Student: What are the two sequences?

Tutor: The target is a shikimate dehydrogenase from Bacteroidota: MRQFGLIGKNLSHSFSKQYFEQKFGKEGITDASYSLFELVEIGEFTALVQEHQLSGLNVTIPYKEAILPYLDEIDEEAKAIGAVNTIQFTESGLKGFNTDVIGFRNSIKPFLENIHTRALILGTGGAAKAVAYVLENLGIKITYVSRNPKAENELSYTDINSFVMKHHLLIVNTTPIGTFPNITEAPELPYEYLTEQHFLYDLVYNPSETQFLQHAKAAGAIAINGEQMLKIQAEEAWKVWEKG

The starting design is a 93-residue minibinder: SELEEEVRDILEDLVEVQEEILERIGNEELGEKKEEVRRQIEEEKYDADKVVDIITLFDREASRAGPEEFKDQLRRLNKYRIKLTKVGSKMER

Structure prediction before any mutation:
């Protein structure tokens, strides 16, 4: 029996557990399981690995950075980001990967056009930095948006007007605004300036159509939620584990 | 005004970068766009919207020609784009 799982601190609900259980059923995989492993602190990781014959792990908040010292190798991209969401168990030890970045990149890339040369990234946290990493590597210039901008490359929401909207056709929401249960909320943007040339990407996946995305659809713009990103990162994690 | 002086300073810095790029990958379109920026400076009639589009063109052409070769110019173009975006936003208020 191949044992896979997710480590994190609060795992009452998990996209990945449901995803892999459905995958195993659909593909006739009968020799694998996917479990949730709640850790009070990262120091419990060593004992977890010793107590279970694990074949692979995913890592979520708050341990994606804290896990790094426990790994023997780190994939180049995950090392550049400084965060790991996937652990491969090999004969030579534990190797870390970041399939979240792959998920975002592969989910957005098919929809990008030559006109998407500049992006607004709503939020300045860890998710925003991961999004910025991907977009910059694709040649897209980014500007962060926050309520209290602190850096030269940040705008406030009150700075966002027709001029800013015209020059930033890609807009990525990395904030939790609009996620269940507060589904009537949306980032405070002047949505009346959206056009069919705009592309709105919401990292929120529940609800599948946030208020943010409803505005995009009303303008005829591209509207993508975070569900495909989550599916791709899970499939990429599976590919990592099949190699090991 | 202070906003117009700020735009003028940005455009003067931009022309310097445009000249550096044109020395290596000059073409007729890039030359015309540099002269458009010079004209805005001379006439003191500033169109931030058009200048952001001009910066985008120079960024694209320099990136295609050699992103490592033009690393400094690309950094400066991005800096001026951000500054102009902030000023343009204030001018619309």
């Amino acid at each position: 029996m191949r044992q896979f799982g997710l480590i994190g601190k609060n795992l009452s609900h998990s996209f990945s557990k449901q995803y892999f259980e459905q995958k195993f059923g659909k593909e006739g995989i009968t020799d694998a399981s996917y479990s949730l492993f709640e850790l009070v602190e990262i120091g419990e990781f060593t004992a977890l690995v010793q107590e279970h014959q694990l074949s692979g792990l995913n890592v979520t908040i708050p341990y994606k950075e804290a896990i790094l010292p426990y790994l023997d190798e780190i994939d180049e991209e995950a090392k550049a980001i400084g965060a790991v969401n996937t652990i491969q168990f090999t004969e030579s030890g534990l190797k870390g990967f970041n399939t979240d970045v792959i998920g975002f990149r592969n989910s957005i890339k098919p929809f990008l056009e030559n006109i998407h040369t500049r992006a607004l990234i709503l939020g300045t946290g860890g998710a925003a930095k991961a999004v910025a990493y991907v977009l910059e590597n694709l040649g897209i210039k980014i500007t962060y948006v926050s309520r209290n901008p602190k850096a030269e490359n940040e705008l406030s929401y009150t700075d966002i007007n027709s001029f800013v909207m015209k020059h930033h056709l890609l807009i990525v929401n990395t904030t939790p605004i609009g996620t269940f249960p507060n589904i009537t909320e949306a980032p405070e943007l002047p949505y009346e300036y959206l056009t069919e040339q705009h592309f709105l990407y919401d990292l929120v996946y529940n609800p599948s159509e946030t208020q943010f995305l409803q505005h995009a659809k009303a303008a005829g713009a591209i509207a993508i939620n975070g569900e495909q990103m989550l599916k791709i990162q899970a499939e990429e994690a599976w590919k990592v584990w099949e190699k090991g | 005004s202070e906003l117009e002086e700020e735009v003028r300073d940005i455009l003067e810095d931009l022309v310097e970068v445009q000249e550096e790029i044109l020395e290596r990958i000059g073409n007729e379109e890039l030359g015309e766009k540099k002269e458009e920026v010079r004209r805005q400076i001379e006439e003191e009639k500033y169109d931030a919207d058009k200048v952001v589009d001009i910066i985008t063109l120079f960024d694209r052409e320099a990136s295609r020609a050699g992103p490592e070769e033009f690393k400094d110019q690309l950094r400066r173009l991005n800096k001026y784009r951000i500054k102009l975006t902030k000023v343009g936003s204030k001018m619309e208020r």

Student: And the site?

Tutor: It includes the target's strand residues R118, K141, T143 and L155, loop residues E152, N153, N161 and H168, and helical residues D159, F163, V164, K166 and H167. Every structure and outcome here is computed, with no experimental confirmation. Each step makes swaps in the binder and is compared with the best design so far, the reference.

Student: The first step is V52I, in helix 3. The starting design has no reliable placement, so V52 has no contacts to go by. Would predicted binding get worse or better?

Tutor: Far better. The binder now takes a defined position, with I52 against the target's R118 and H167. The extra carbon probably improves the nonpolar fit against the arginine's stem and the histidine ring. This becomes the reference.

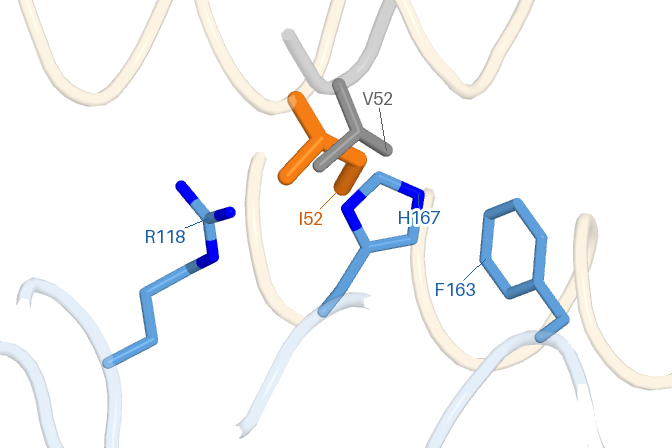
V52I near the target's R118, F163 and H167, with the old side chain gray, the new one orange and target residues blue. The close-ups each come from a single predicted structure, whose polar contacts are dashed; the text counts only contacts that most of the models share.

Student: In helix 4, R81 lies along the target's K141 and hydrogen-bonds to T143 and the I142 backbone, while I82 touches N153. Does R81K+I82Y leave predicted binding better or worse?

Tutor: Far worse, with no dependable placement left. Lysine may not reproduce arginine's hydrogen bonds, or tyrosine may be too bulky. The pair doesn't separate those explanations.

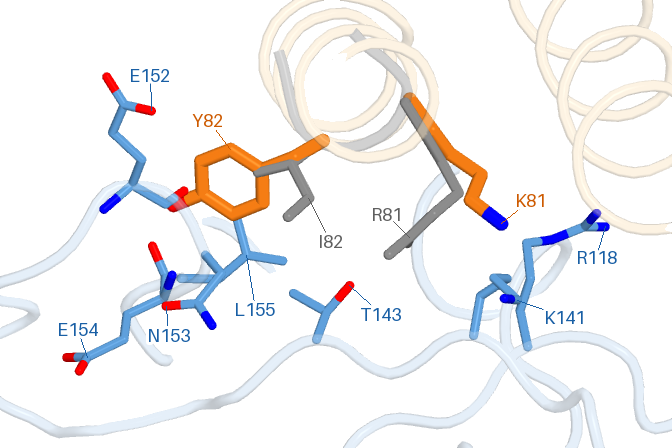
R81K+I82Y laid onto the reference's pose, near target residues including K141, T143 and N153.

Student: The binder's last residue, R93, hydrogen-bonds to the backbone of the target's T158. How would you describe the predicted impact of R93S?

Tutor: Negative, most likely. Serine only grazes the target's N161 and seems too short to keep the bond to T158. R93 stays.

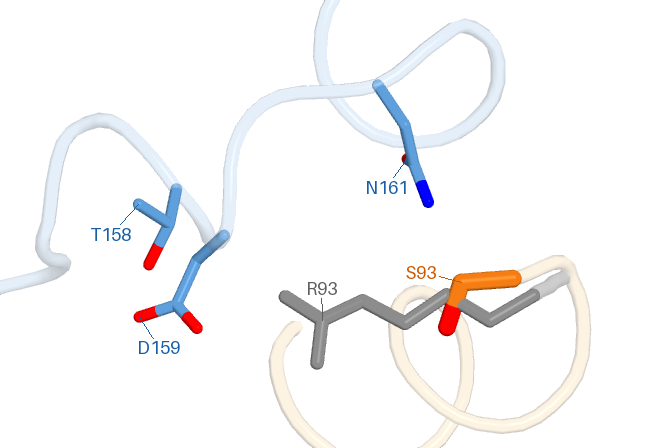
R93S near the target's T158, D159 and N161.

Student: D59, in helix 3, forms a salt bridge with the target's K141, and K79, in helix 4, brushes E152. Is D59E+K79Q expected to enhance or reduce affinity?

Tutor: It is expected to reduce it greatly, and the binder's position becomes uncertain. Glutamate keeps the charge, so its extra length may be the trouble, but K79Q could also be responsible.

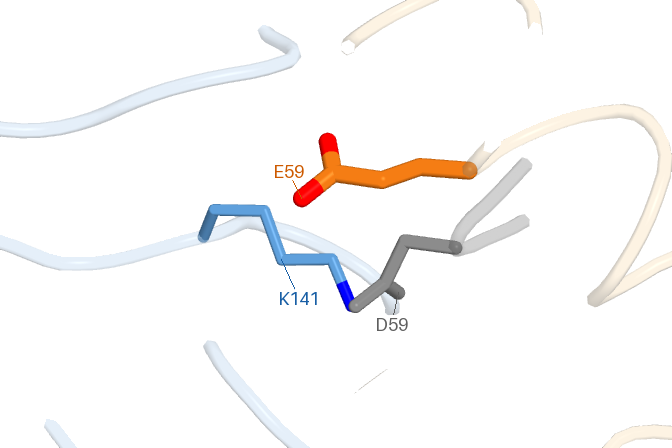
D59E beside the target's K141.

Student: E43, in helix 2, has no lasting contact with the target. What does E43K do to predicted affinity?

Tutor: It reduces it sharply. K43 makes no lasting contact either, though R81 stops lying against the target's K141. The contacts don't explain so large a drop.

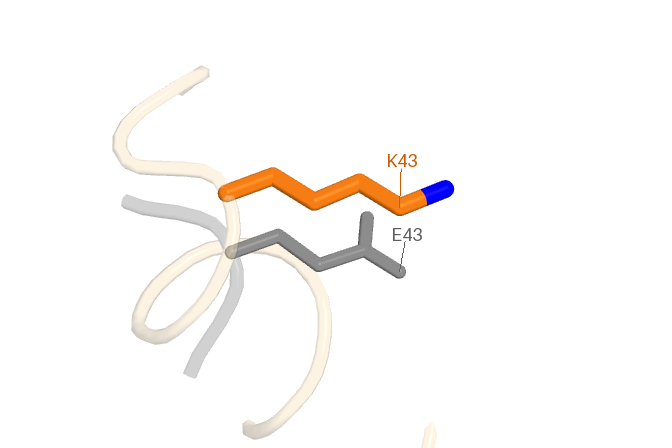
E43K, with no target residue close enough to draw.

Student: Take R81 again, with its contacts to the target's K141, I142 and T143. Would R81Y alone make predicted binding worse or better?

Tutor: Far worse. Tyrosine instead hydrogen-bonds to R118 and touches H168. K79 gains a salt bridge with E152, but I52 and D53 lose R118, and E92 loses F163. The ring apparently disturbs helix 3's hold on R118 while giving up arginine's own bonds.

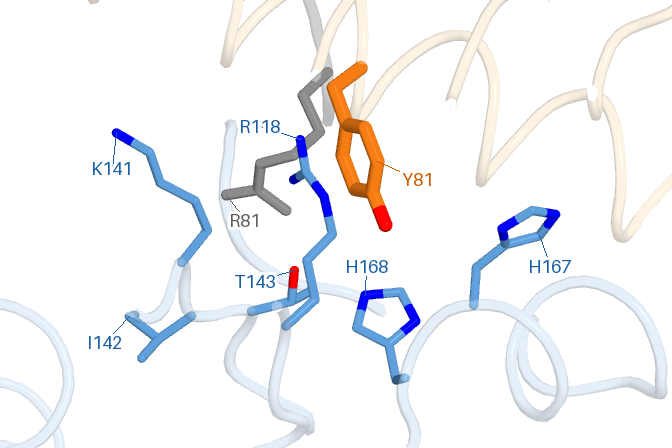
R81Y among target residues including R118, K141, T143 and H168.

Student: A48, in helix 3, rests on the target's F163. K86, in helix 4, touches L155 and hydrogen-bonds to the E152 backbone. Is A48Q+K86E predicted to bind better or worse than the reference?

Tutor: Much worse. The new residues still touch F163 and L155, but the backbone bond is gone, E86 sits near the target's acidic D159, and E92 loses N161. Repulsion is plausible, though A48Q may share the blame.

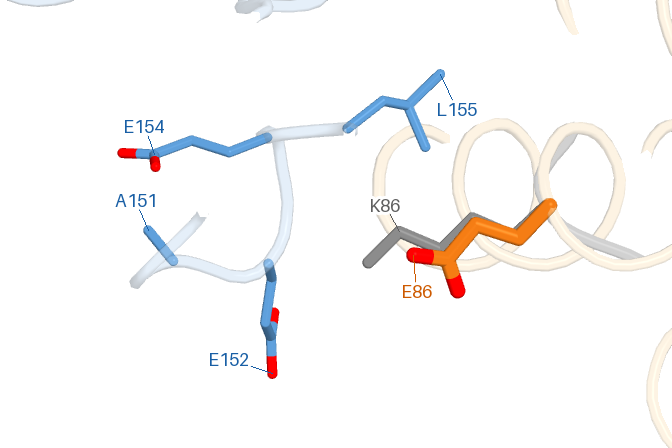
K86E near the target's A151, E152, E154 and L155.

Student: Back to D59 and its salt bridge with the target's K141. What is the predicted impact of D59Y?

Tutor: Strongly negative, most likely, and the binder has no clear placement. Tyrosine removes the charge and adds bulk. Together with the glutamate variant, this suggests a need for a short acidic side chain.

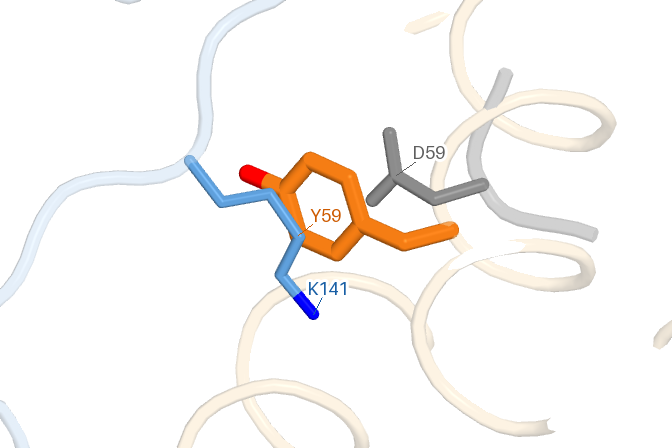
D59Y beside the target's K141.

Student: T56, in helix 3, hydrogen-bonds to the target's R118, and L84, in helix 4, just skims F163. Is T56K+L84H expected to enhance or reduce affinity?

Tutor: A large reduction is expected. H84 still skims F163, but K56 puts a positive charge against R118. I52 and D53 lose that arginine, and D59 no longer lies against K141. Repulsion is the likely cause, although T56K isn't tested alone.

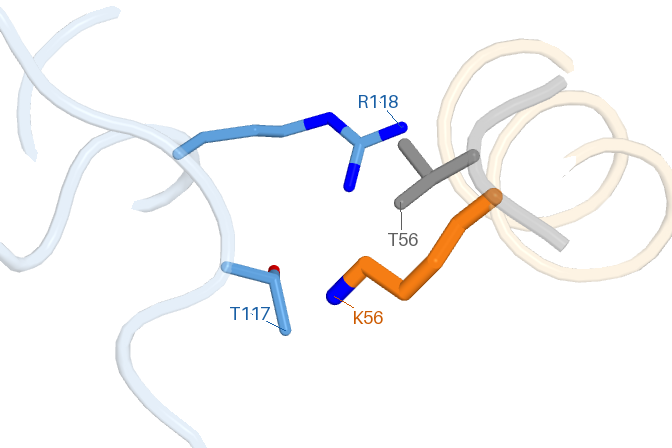
T56K near the target's T117 and R118.

Student: I52 sits against the target's R118 and H167, while S89, in helix 4, hydrogen-bonds to N161 and the D159 backbone. What does I52E+S89Y do to predicted affinity?

Tutor: It lowers it greatly, leaving no convincing pose. Glutamate might seem a good partner for R118, but this spot probably needs isoleucine's nonpolar shape. Crowding by Y89 could matter too.

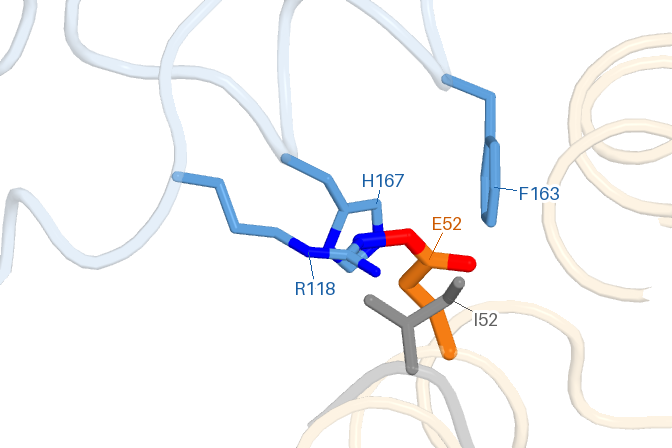
I52E near the target's R118, F163 and H167.

Student: In helix 4, K79 brushes the target's E152, and T85 only lightly meets L155, F163, V164 and H168. Would K79V+T85L make predicted binding worse or better?

Tutor: Better. L85 nestles against F163, V164 and H168, and its backbone hydrogen-bonds to N161. V79, R75 and N78 settle against E152, and N78 bonds to K141, although R81 and S89 lose some backbone bonds. Leucine plausibly fills a largely nonpolar patch that threonine hardly reaches, but the credit belongs to the pair. Both swaps join V52I in the reference.

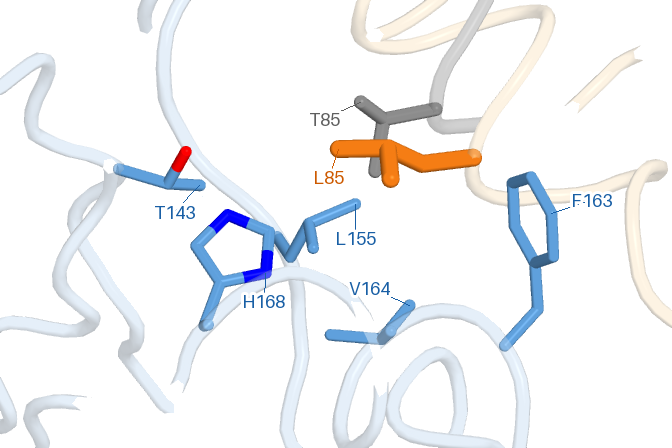
T85L near target residues including L155, F163, V164 and H168.

Student: D59 still pairs with the target's K141. R81 lies along that lysine despite their like charges, and bonds to T143. Does D59I+R81M leave predicted binding better or worse?

Tutor: Far worse. I59 touches K141 but cannot form the salt bridge. M81 moves against R118, which loses I52, D53 and T56. Removing the like-charge pairing evidently doesn't make up for the lost polar contacts.

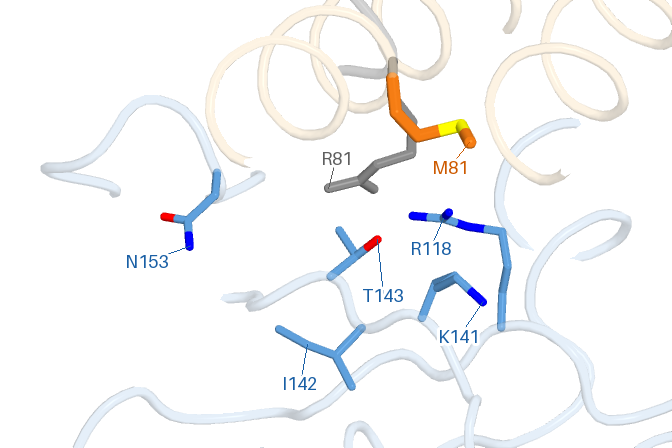
R81M near target residues including R118, K141 and T143.

Student: L85 sits on the target's F163, V164 and H168. How would you describe the predicted impact of L85E?

Tutor: Strongly negative, most likely. E85 forms a salt bridge with R118 and touches F163 and H167, but leaves V164 and H168. Meanwhile I52 and D53 lose R118. The new bridge seems to come at the expense of existing contacts, while putting a charge where a hydrophobic group fits.

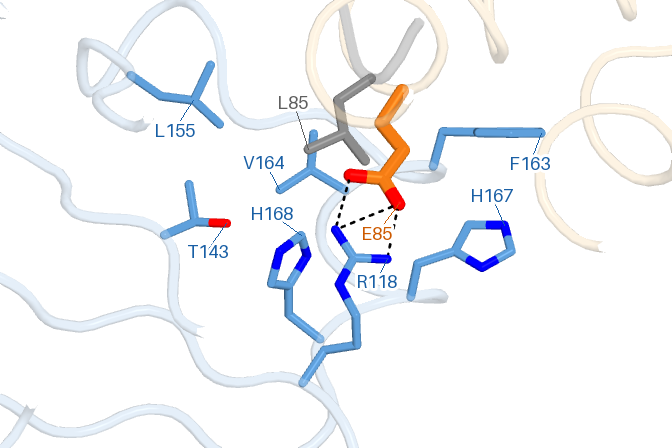
L85E among target residues including R118, F163, V164, H167 and H168.

Student: S63, in helix 3, has no persistent target contact. Is S63H expected to enhance or reduce affinity?

Tutor: It is expected to do neither. Histidine finds no steady partner either, which probably explains the tolerance. The reference keeps S63.

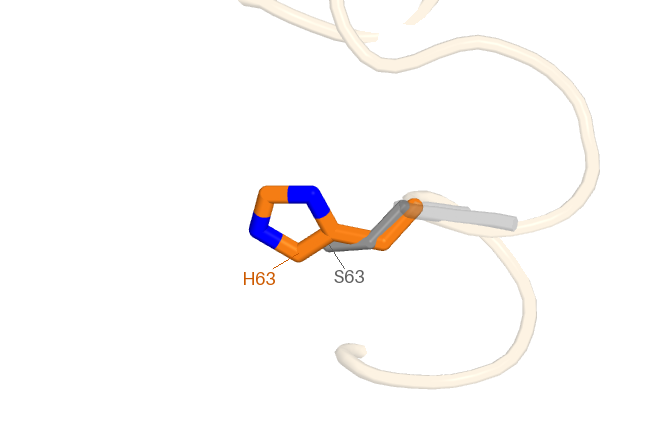
S63H, with no target residue near enough to show.

Student: In the current reference, S89 simply rests against the target's N161. What does S89A do to predicted affinity?

Tutor: It leaves it about the same. Alanine keeps that contact, so the hydroxyl appears dispensable here. The reference is unchanged.

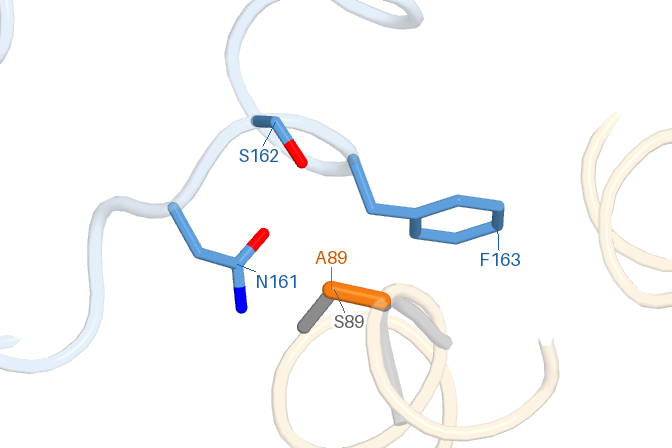
S89A near the target's N161, S162 and F163.

Student: I82 touches the target's N153 and L155, and L85 covers F163, V164 and H168. Would I82V+L85T make predicted binding worse or better?

Tutor: Far worse. V82 keeps both contacts and adds T143, but T85 only grazes its patch. R81 and S89 regain backbone bonds, while R75 and N78 lose E152 and N78 loses K141. This largely reverses the changes seen with K79V+T85L, even with V79 present. That points to leucine's importance, though I82V may contribute.

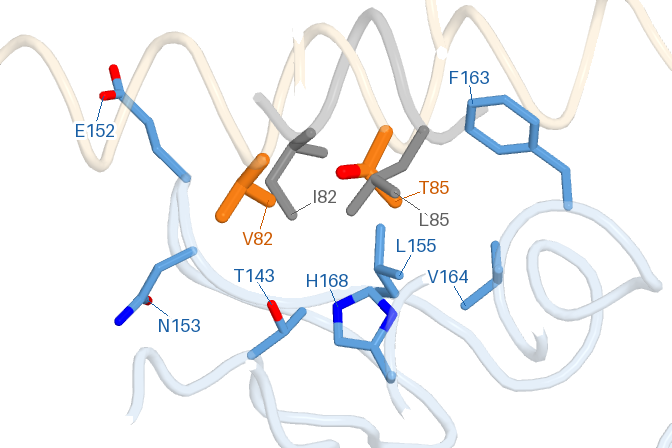
I82V+L85T near target residues including N153, L155, F163, V164 and H168.

Student: Which design is best overall?

Tutor: The one carrying V52I+K79V+T85L, which has a confidently modelled interface and is predicted to bind far better than the start: SELEEEVRDILEDLVEVQEEILERIGNEELGEKKEEVRRQIEEEKYDADKVIDIITLFDREASRAGPEEFKDQLRRLNVYRIKLLKVGSKMER

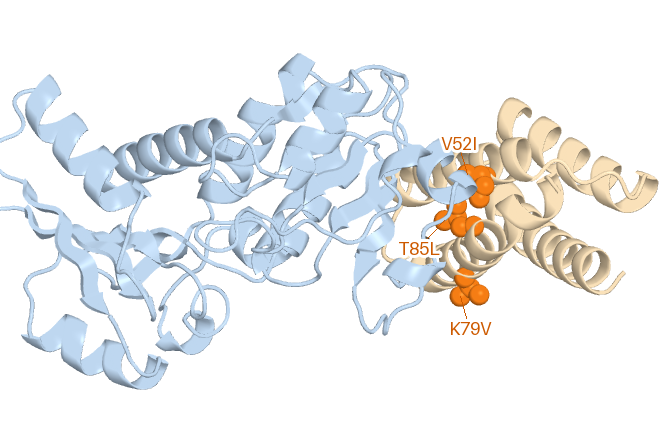
The final complex, with the target pale blue, the binder pale orange and the side chains that differ from the start as orange spheres.

Student: So what does this target want from a binder?

Tutor: The predictions favor nonpolar side chains on helices 3 and 4: isoleucine at 52 against the target's R118, F163 and H167, and leucine at 85 against F163, V164 and H168. I82 adds contact with N153 and L155, and V79 with E152, though neither is tested alone.

Around these, they favor polar partners for the target's basic residues: D53 and T56 for R118, a short acid at 59 and N78 for K141, and D49 and E92 for K166. Arginine is preferred at 81, where it bonds to T143, and at 93. Histidine at 63 and alanine at 89 are tolerated.

They disfavor acid at 85, tyrosine at 59 or 81 and, for unclear reasons, lysine at 43. Paired swaps also caution against acid at 52 or 86 and lysine at 56. Be especially wary of new contacts with the target's R118 that displace the binder's I52 and D53.